Student: The target is the S4 domain-containing protein YaaA: MKPISIHTDYITLGQFLKLADCISTGGQAKSFLQDTPITVNGEPENRRGKKLIPGDNIRVQGCGEFQIVRE

The starting nanobody is: EVQLVESGGGVVQPGGSLRLSCAASGFSISDSIMYWYRQAAGIERELIASITTRGRANYVDSVKGRFTISRDNSENTMYLQMNSLRAEDTGLYYCATTYESESDSRPVWGQGTLVTVSS

The predicted pose of the binder on its target:
């Protein structure tokens, strides 16, 4: 499980995908979410604007497993 | 009302087969990634399979080669074919997805269907 450090109270799922290097640009997030199974804390998630906070666990099929941590 | 309903659970012997169905109502599954979870007694639900809108299936290792997820968009239903069942497959099986409209965006879960594998 790879830590992803944030300096804010949250980031969105779309911002996370770019930060985690699962997509190259933010503009790719919508199409990626439509065809990639993602879970947040074990629950299905596809909302680009979903707020992710420290302690959240994210599994991205084909990219990896991550945990949000506060810097 | 947005709803998922599982069916097809039952009691089978080790090595047996079951086919689960997940019928959706209140929305179309055509644009949704669909998921199967299972929950054994005393543990958290675990994701076991998913299927994308284009039909690409993904499985966890413990079911790969034995379970097959599929979807029939015209019947608004997802399936899980379970073969070579083992005692460790016993549990409550849930289907799940995300629902999104202009005013609503949330996970949707079924109530579960029980599979018991025992001799």
């Amino acid at each position: 499980m790879k830590p992803i450090s944030i300096h804010t109270d949250y980031i969105t799922l779309g911002q996370f995908l770019k930060l985690a290097d699962c997509i190259s640009t933010g503009g790719q997030a919508k199409s990626f979410l439509q065809d990639t199974p993602i879970t947040v804390n074990g629950e299905p998630e596809n909302r680009r604007g979903k707020k992710l906070i420290p302690g959240d666990n994210i599994r991205v099929q084909g990219c990896g497993e991550f945990q949000i941590v506060r810097e | 009302e947005v709803q998922l309903v599982e069916s097809g659970g039952g009691v089978v012997q080790p090595g047996g087969s079951l086919r689960l169905s997940c019928a959706a109502s209140g929305f179309s599954i055509s644009d949704s990634i669909m998921y199967w979870y299972r929950q054994a007694a005393g543990i958290e639900r675990e994701l076991i399979a998913s299927i994308t809108t284009r039909g690409r299936a993904n499985y966890v290792d413990s079911v790969k080669g034995r379970f097959t997820i599929s979807r029939d968009n015209s019947e608004n239903t997802m399936y899980l074919q379970m073969n070579s069942l083992r005692a460790e497959d016993t549990g409550l099986y849930y289907c799940a997805t995300t629902y999104e409209s202009e005013s609503d965006s949330r996970p949707v879960w079924g109530q579960g269907t029980l599979v018991t594998v025992s001799s």

Tutor: All structures and binding outcomes here are computed, and none is confirmed by measurement.

Student: Binder Ile33 lies against target residues Gln34 through Pro37. Binder Tyr35 touches target Pro37 and Pro44 and hydrogen-bonds to the backbone of target Ile38. Does p.Ile33His/p.Tyr35Met, in CDR1, make this a better binder?

Tutor: No, it is predicted to be a far worse one. The variant cannot be placed reliably on the target, so its contacts are unknown, and this pair alone cannot tell us which change is responsible.

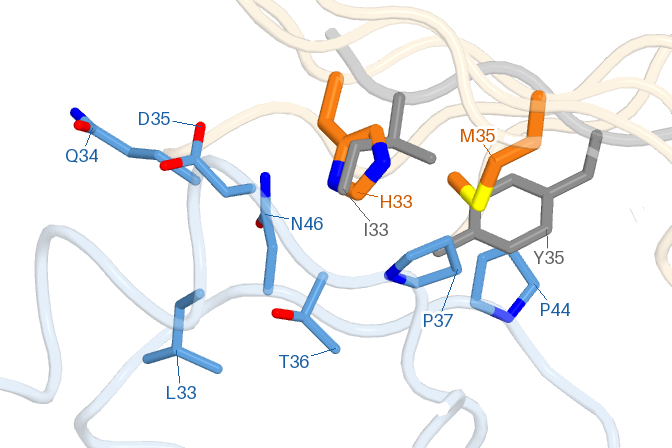
The p.Ile33His/p.Tyr35Met changes, with old side chains gray, new ones orange, and target residues, including Asp35, Pro37 and Pro44, blue. Throughout, dashed lines are the polar contacts of just the one model drawn; the text goes by what most predictions agree on, which may be fewer bonds.

Student: What happens to binding with p.Tyr35Met alone, replacing the ring that touches those two target prolines?

Tutor: Predicted binding deteriorates sharply, again with no dependable pose. Methionine has neither a flat ring to lay against prolines nor a hydroxyl for the target backbone, which probably explains the loss.

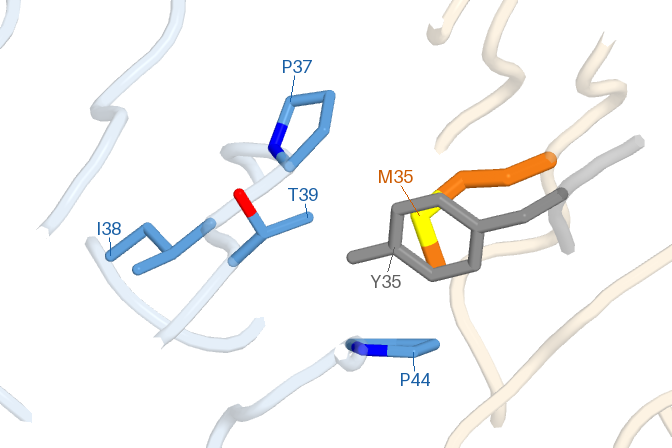
The p.Tyr35Met change beside target Pro37, Ile38 and Pro44.

Student: In CDR2, binder Asn58 touches and hydrogen-bonds to target Gln61. What if we change it along with that tyrosine, in p.Tyr35Arg/p.Asn58Asp?

Tutor: Modelled binding gets much weaker, and no convincing complex emerges. Losing the tyrosine may be enough, though the aspartate's part is not isolated. The starting design remains the running best.

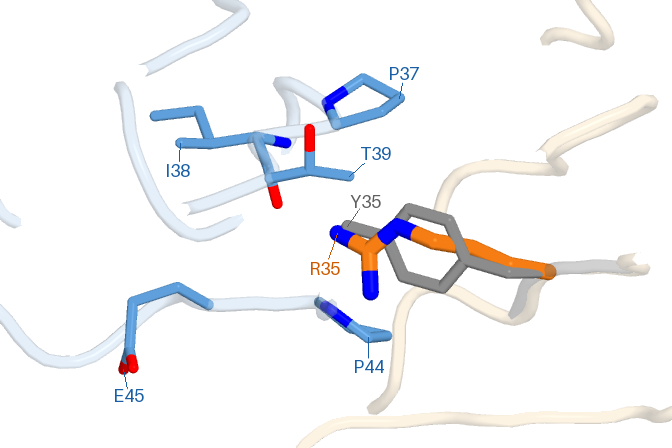
The p.Tyr35Arg change, overlaid on the earlier pose, near target Pro37, Ile38 and Pro44.

Student: In CDR3, binder Glu100 only grazes target Asn46. Rate p.Glu100Asp: helps, hurts, or neutral?

Tutor: It helps in the prediction and joins the running best. The shorter Asp100 makes no lasting target contact. Elsewhere, binder Thr53 gains packing and a backbone hydrogen bond with target Asp35, while binder Arg56 loses its hydrogen bond and salt bridge there. These contacts do not clearly explain the gain.

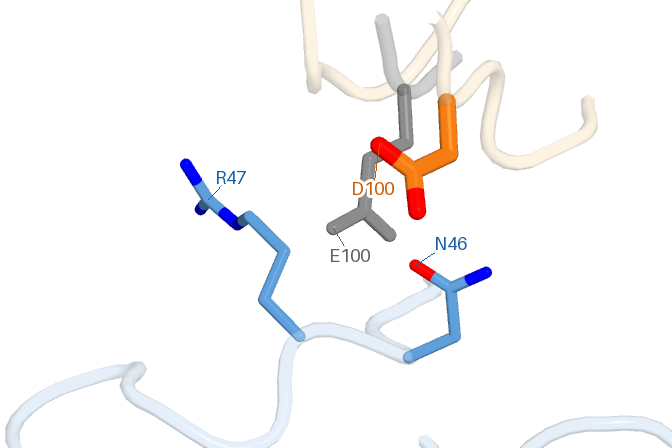
The p.Glu100Asp change near target Asn46 and Arg47.

Student: Binder Thr97 brushes target Pro44, and binder Pro107 brushes target Glu43 and Pro44. Is the CDR3 variant p.Thr97Tyr/p.Pro107Tyr better, worse, or the same as the running best?

Tutor: Far worse, by prediction, with no trustworthy pose. Two bulky rings may crowd the interface or distort the loop, but their effects cannot be separated.

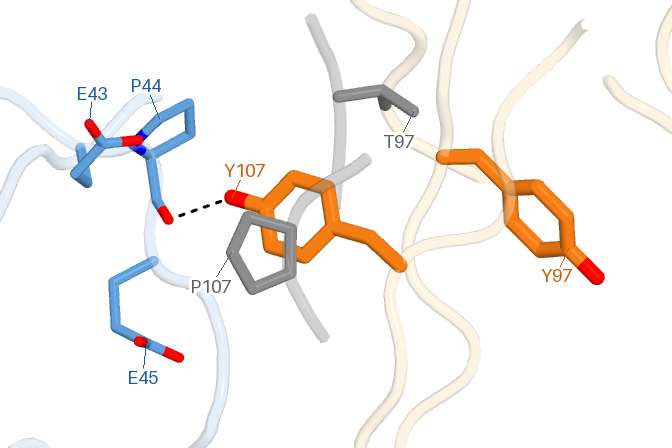
The p.Thr97Tyr/p.Pro107Tyr changes near target Glu43, Pro44 and Glu45.

Student: Binder Thr98, in CDR3, rests on target Pro44, Glu45 and Asn46, hydrogen-bonding to the last. Is it true, as my colleague thinks, that p.Thr98Val binds more poorly than the running best?

Tutor: No, computed binding is comparable, and threonine stays. Valine touches the same residues without the hydrogen bond, and binder Thr53 stops packing against target Asp35. Valine is shaped much like threonine, so fit may matter more here than the hydroxyl.

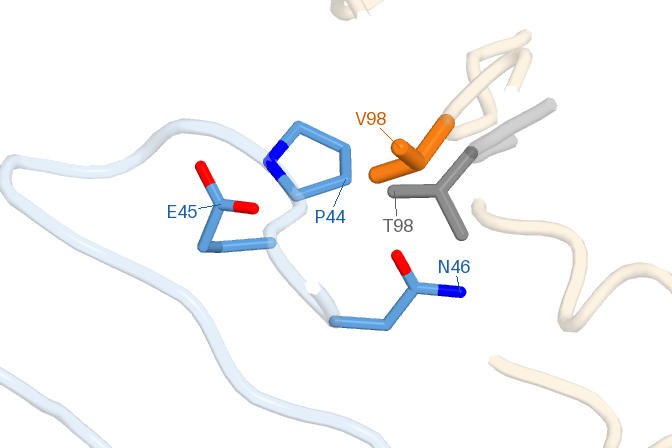
The p.Thr98Val change beside target Pro44, Glu45 and Asn46.

Student: Back to binder Tyr35, the partner of target Pro37, Ile38 and Pro44. With Asp100 in the binder, does p.Tyr35Met make it better?

Tutor: No, the prediction is again far worse, with no settled pose. The need for tyrosine's ring, hydroxyl or both apparently persists.

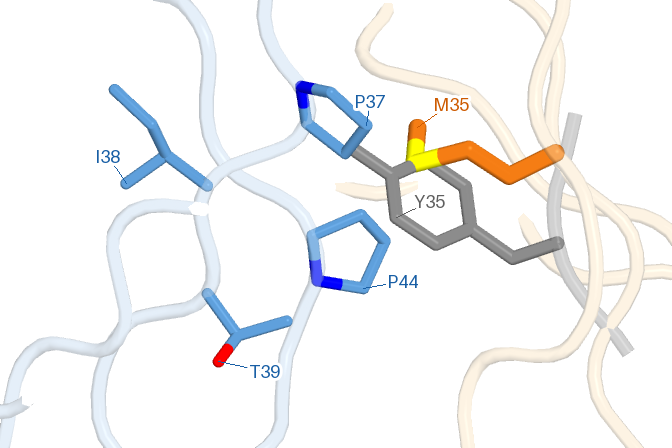
The p.Tyr35Met change among target Pro37, Ile38, Thr39 and Pro44.

Student: Neither binder Ser28, in CDR1, nor binder Asp100 touches the target consistently. What happens when the binder carries p.Ser28Thr/p.Asp100Glu?

Tutor: Binding is expected to deteriorate, so both are dropped. Thr28 makes no stable contact, and Glu100 skims target Asn46 and Arg47. Binder Ile33 gains contact with target Gln34, while binder Thr53 loses its packing on target Asp35. Undoing the earlier favorable change is the likely cause, though Thr28 may contribute.

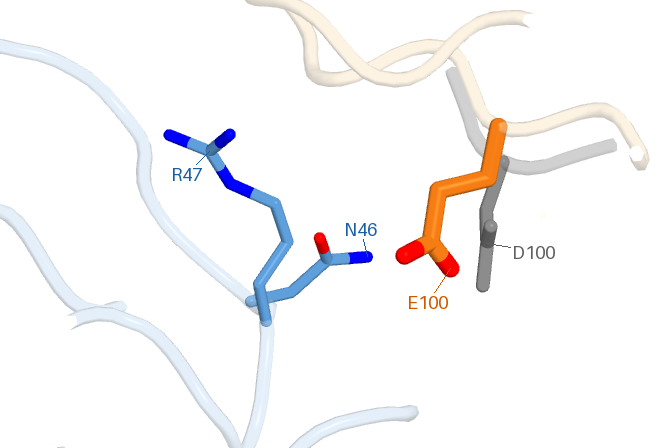
The p.Asp100Glu change near target Asn46 and Arg47.

Student: Binder Asn58 touches and hydrogen-bonds to target Gln61, while binder Pro107 just reaches target Glu43 and Pro44. What if we go with p.Asn58Ser/p.Pro107Val?

Tutor: Predicted binding improves, and both enter the running best. Ser58 keeps the hydrogen bond, and Val107 settles against target Pro44. Binder Arg56 regains its bonds to target Asp35, and binder Ile33 picks up target Gln34. Binder Thr53 lets go of target Asp35, and binder Thr98 of target Asn46. Nonpolar valine plausibly suits the proline ring, but neither change can take sole credit.

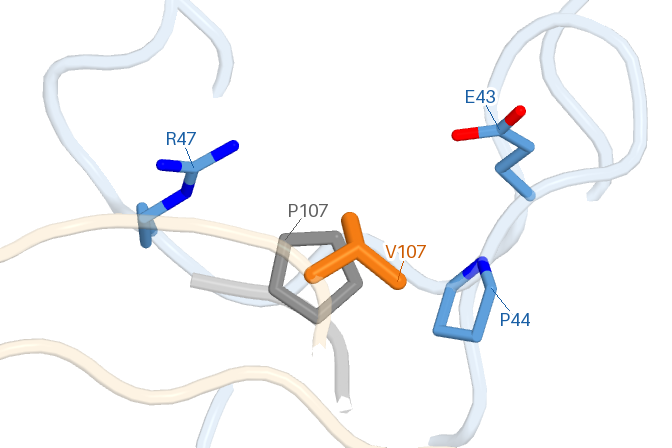
The p.Pro107Val change near target Glu43, Pro44 and Arg47.

Student: Binder Arg56, in CDR2, now forms a salt bridge with target Asp35 and hydrogen-bonds to its backbone. Does p.Arg56Ile help, hurt, or do neither?

Tutor: It is neutral in the prediction, so arginine stays. Isoleucine has no regular target contact, and binder Ser58 loses its hydrogen bond to target Gln61. These polar links seem dispensable, perhaps because water competes for them.

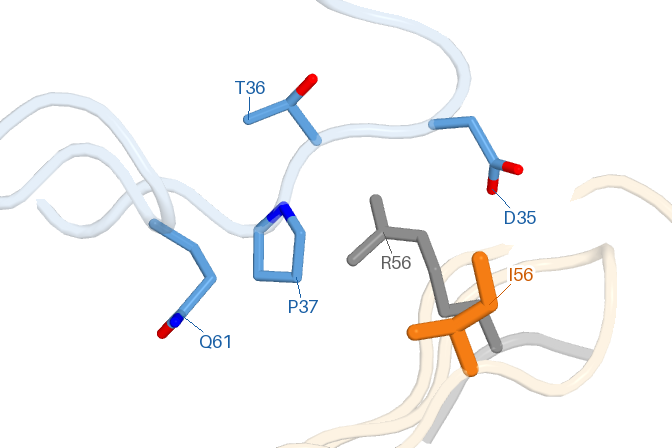
The p.Arg56Ile change with target Asp35, Pro37 and Gln61.

Student: Binder Thr98 now rests only on target Pro44 and Glu45. In this setting, is p.Thr98Val better, worse, or the same?

Tutor: Better, as modelled, and it becomes the running best. Val98 contacts target Pro44 through Arg47, although binder Ser58 loses its hydrogen bond to target Gln61. Earlier, valine cost a hydrogen bond at position 98 and added no packing. Here threonine has no such bond to lose and valine broadens the contact, which may explain the difference.

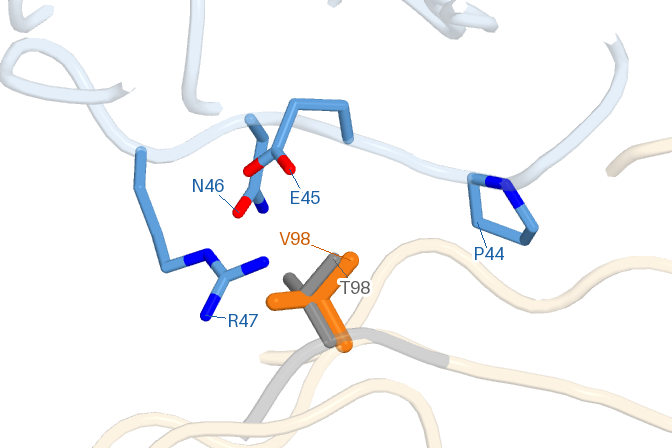
The p.Thr98Val change beside target Pro44 through Arg47.

Student: Binder Ser30, in CDR1, has no sustained target contact. My colleague thinks p.Ser30Arg binds more poorly than the running best. Is that so?

Tutor: No, predicted binding is comparable, and serine stays. Arginine also finds no partner, so its charge probably has little to act on.

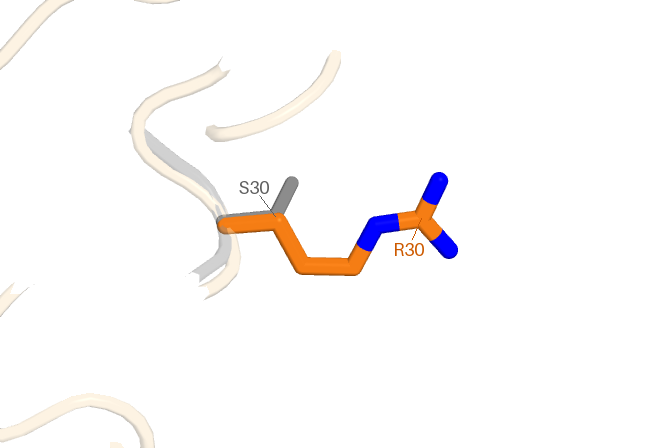
The p.Ser30Arg change, with no target residue close enough to draw.

Student: Binder Ser58 now simply leans on target Gln61. Does p.Ser58Thr make a better binder?

Tutor: No, it is computed to be about the same and is not kept. Threonine touches the same glutamine, while binder Thr52 loses its hydrogen bond to target Asp35. The extra methyl seems to bring no net benefit.

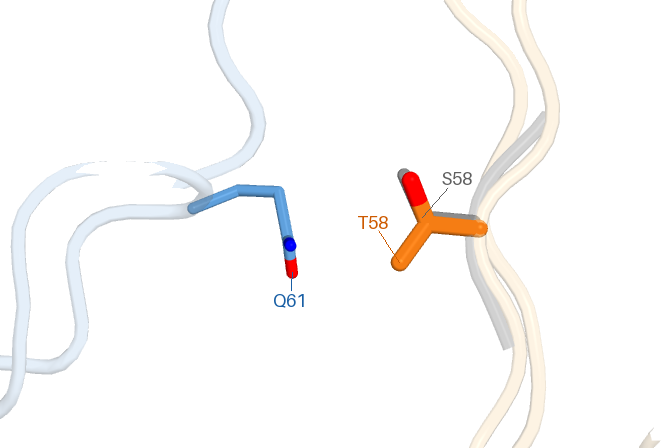
The p.Ser58Thr change beside target Gln61.

Student: Binder Ile33 fits against target Gln34 through Pro37, and binder Val107 against target Pro44. What happens to binding with p.Ile33Tyr/p.Val107Tyr?

Tutor: It is predicted to deteriorate greatly, leaving no credible pose. Tyrosine may be too large for a site that suits a compact branched side chain, but either change could be responsible.

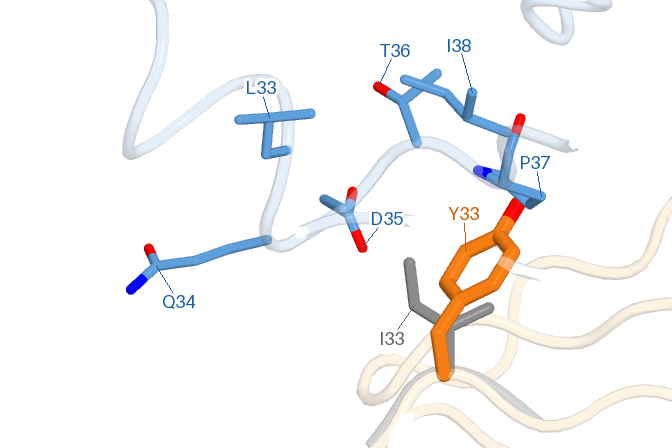
The p.Ile33Tyr change, overlaid on the earlier pose, beside target Leu33 through Ile38.

Student: Binder Ala96 lightly touches target Pro44, where binder Val107 also rests. What if we go with p.Ala96Tyr/p.Val107Ile?

Tutor: Expected binding gets much weaker, and the binder's placement becomes uncertain. Alanine to tyrosine is the larger jump in size, making crowding there plausible, but the isoleucine cannot be cleared.

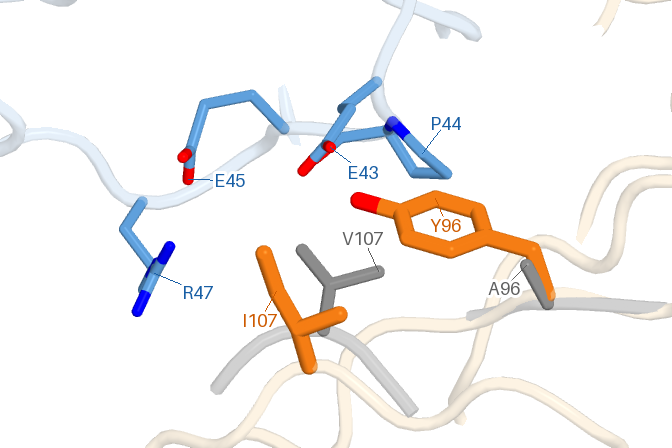
The p.Ala96Tyr/p.Val107Ile changes, overlaid on the earlier pose, near target Glu43, Pro44 and Glu45.

Student: Binder Arg54 and Arg56, in CDR2, both form salt bridges with target Asp35. Rate p.Arg54Lys/p.Arg56Ile: helps, hurts, or neutral?

Tutor: Neutral, by prediction, so neither is adopted. Lys54 hardly reaches that aspartate, Ile56 has no firm contact, and binder Thr52 loses its hydrogen bond to it. Even together, the salt bridges appear to add little.

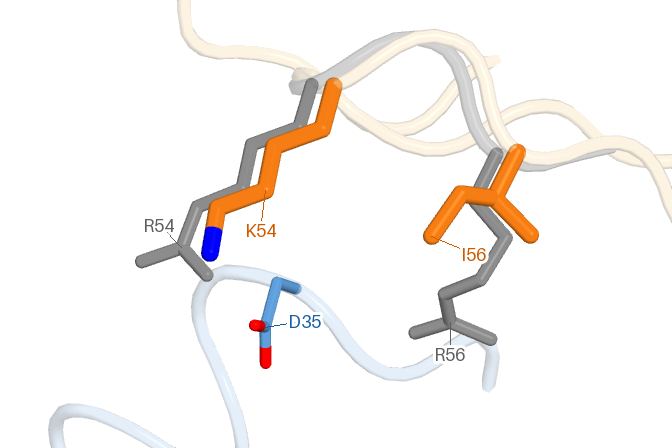
The p.Arg54Lys/p.Arg56Ile changes near target Asp35.

Student: Binder Ser105, in CDR3, hydrogen-bonds to target Arg47 through both backbone and side chain. Is p.Ser105Asp better, worse, or the same as the running best?

Tutor: Far worse in the prediction. Yet Asp105 keeps the backbone bond, lies against that arginine and forms a salt bridge with it, so the contacts do not explain the loss. Stripping water from the charge, or repulsion within an already acidic loop, might outweigh the pairing.

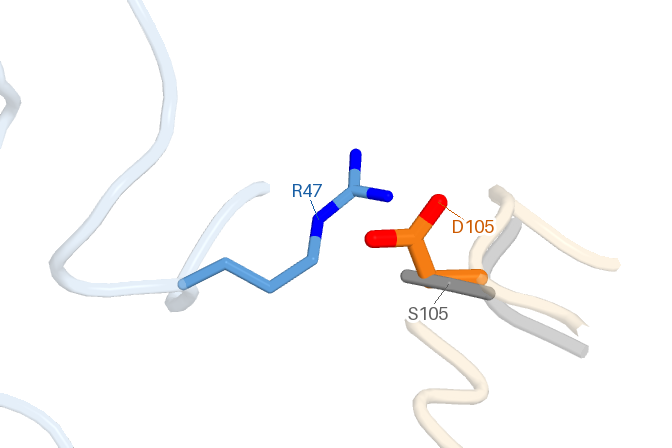
The p.Ser105Asp change beside target Arg47.

Student: Binder Arg54 lies against target Asp35 and pairs with its charge. Does p.Arg54Lys alone bind more poorly, as my colleague suspects?

Tutor: No, modelled binding is comparable, and arginine stays. Lysine makes only glancing contact, and binder Thr52 again loses its hydrogen bond, further suggesting that these polar links matter little.

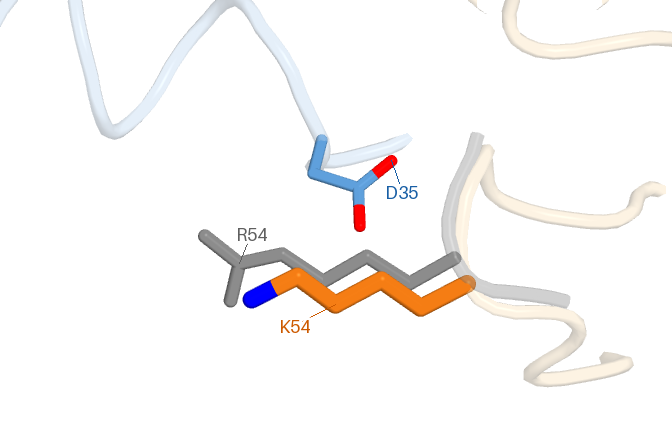
The p.Arg54Lys change near target Asp35.

Student: Binder Ser103, in CDR3, has no persistent target contact. Does p.Ser103Thr make a better binder?

Tutor: No, predicted binding is essentially unchanged, probably because threonine does not engage the target either. Serine stays.

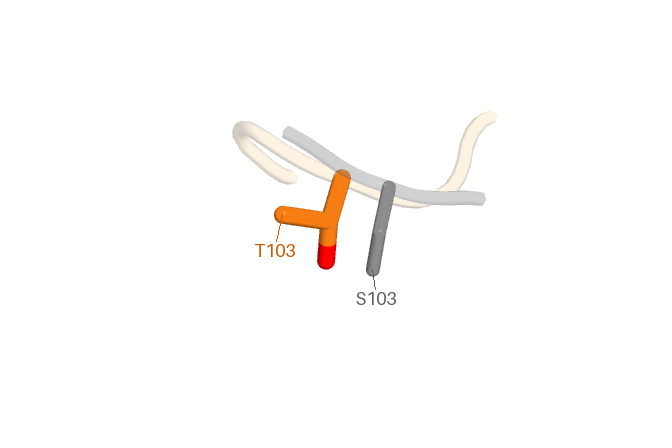
The p.Ser103Thr change, with no target residue near enough to show.

Student: Which design is best overall?

Tutor: The one carrying p.Asn58Ser/p.Thr98Val/p.Glu100Asp/p.Pro107Val, predicted to bind far better than the start, with a confidently modelled interface: EVQLVESGGGVVQPGGSLRLSCAASGFSISDSIMYWYRQAAGIERELIASITTRGRASYVDSVKGRFTISRDNSENTMYLQMNSLRAEDTGLYYCATVYDSESDSRVVWGQGTLVTVSS

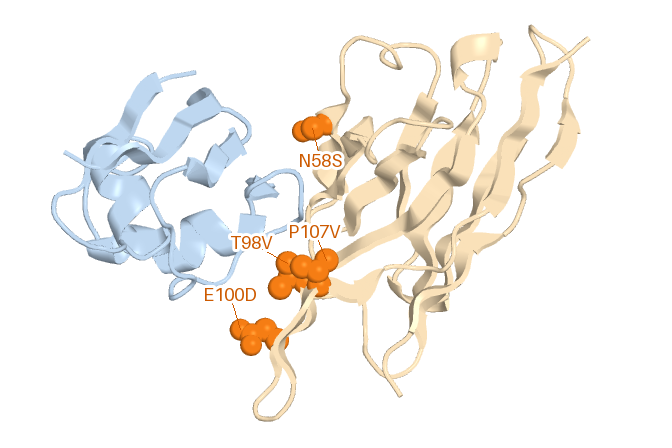
The final complex, with the target pale blue, the binder pale orange, and side chains that differ from the start as orange spheres.

Student: What does this target want from a binder?

Tutor: The predictions favor close packing around target Pro37 and Pro44. Binder Tyr35 spans both and hydrogen-bonds to the backbone of target Ile38, and every variant replacing it fares far worse. Binder Ile33, Ser50 and Thr52 also cover the first proline. The binder's framework residues Tyr37 and Trp109 meet the second, with Tyr37 bonding to the backbone of target Gly42, though neither is varied here.

In the binder's CDR3, they favor compact, nonpolar valine at 98, the shorter acid Asp100, which ends up against target Arg47, and serine over aspartate at 105. Binder Val107 and Ser58 are favored as a pair. The salt bridges to target Asp35 appear optional, and the changes at binder positions 30 and 103 gain nothing.

They disfavor the combinations that put tyrosine at binder positions 33, 96, 97 or 107. They also caution against assuming that a new salt bridge helps, or that a neutral change stays neutral once other positions change.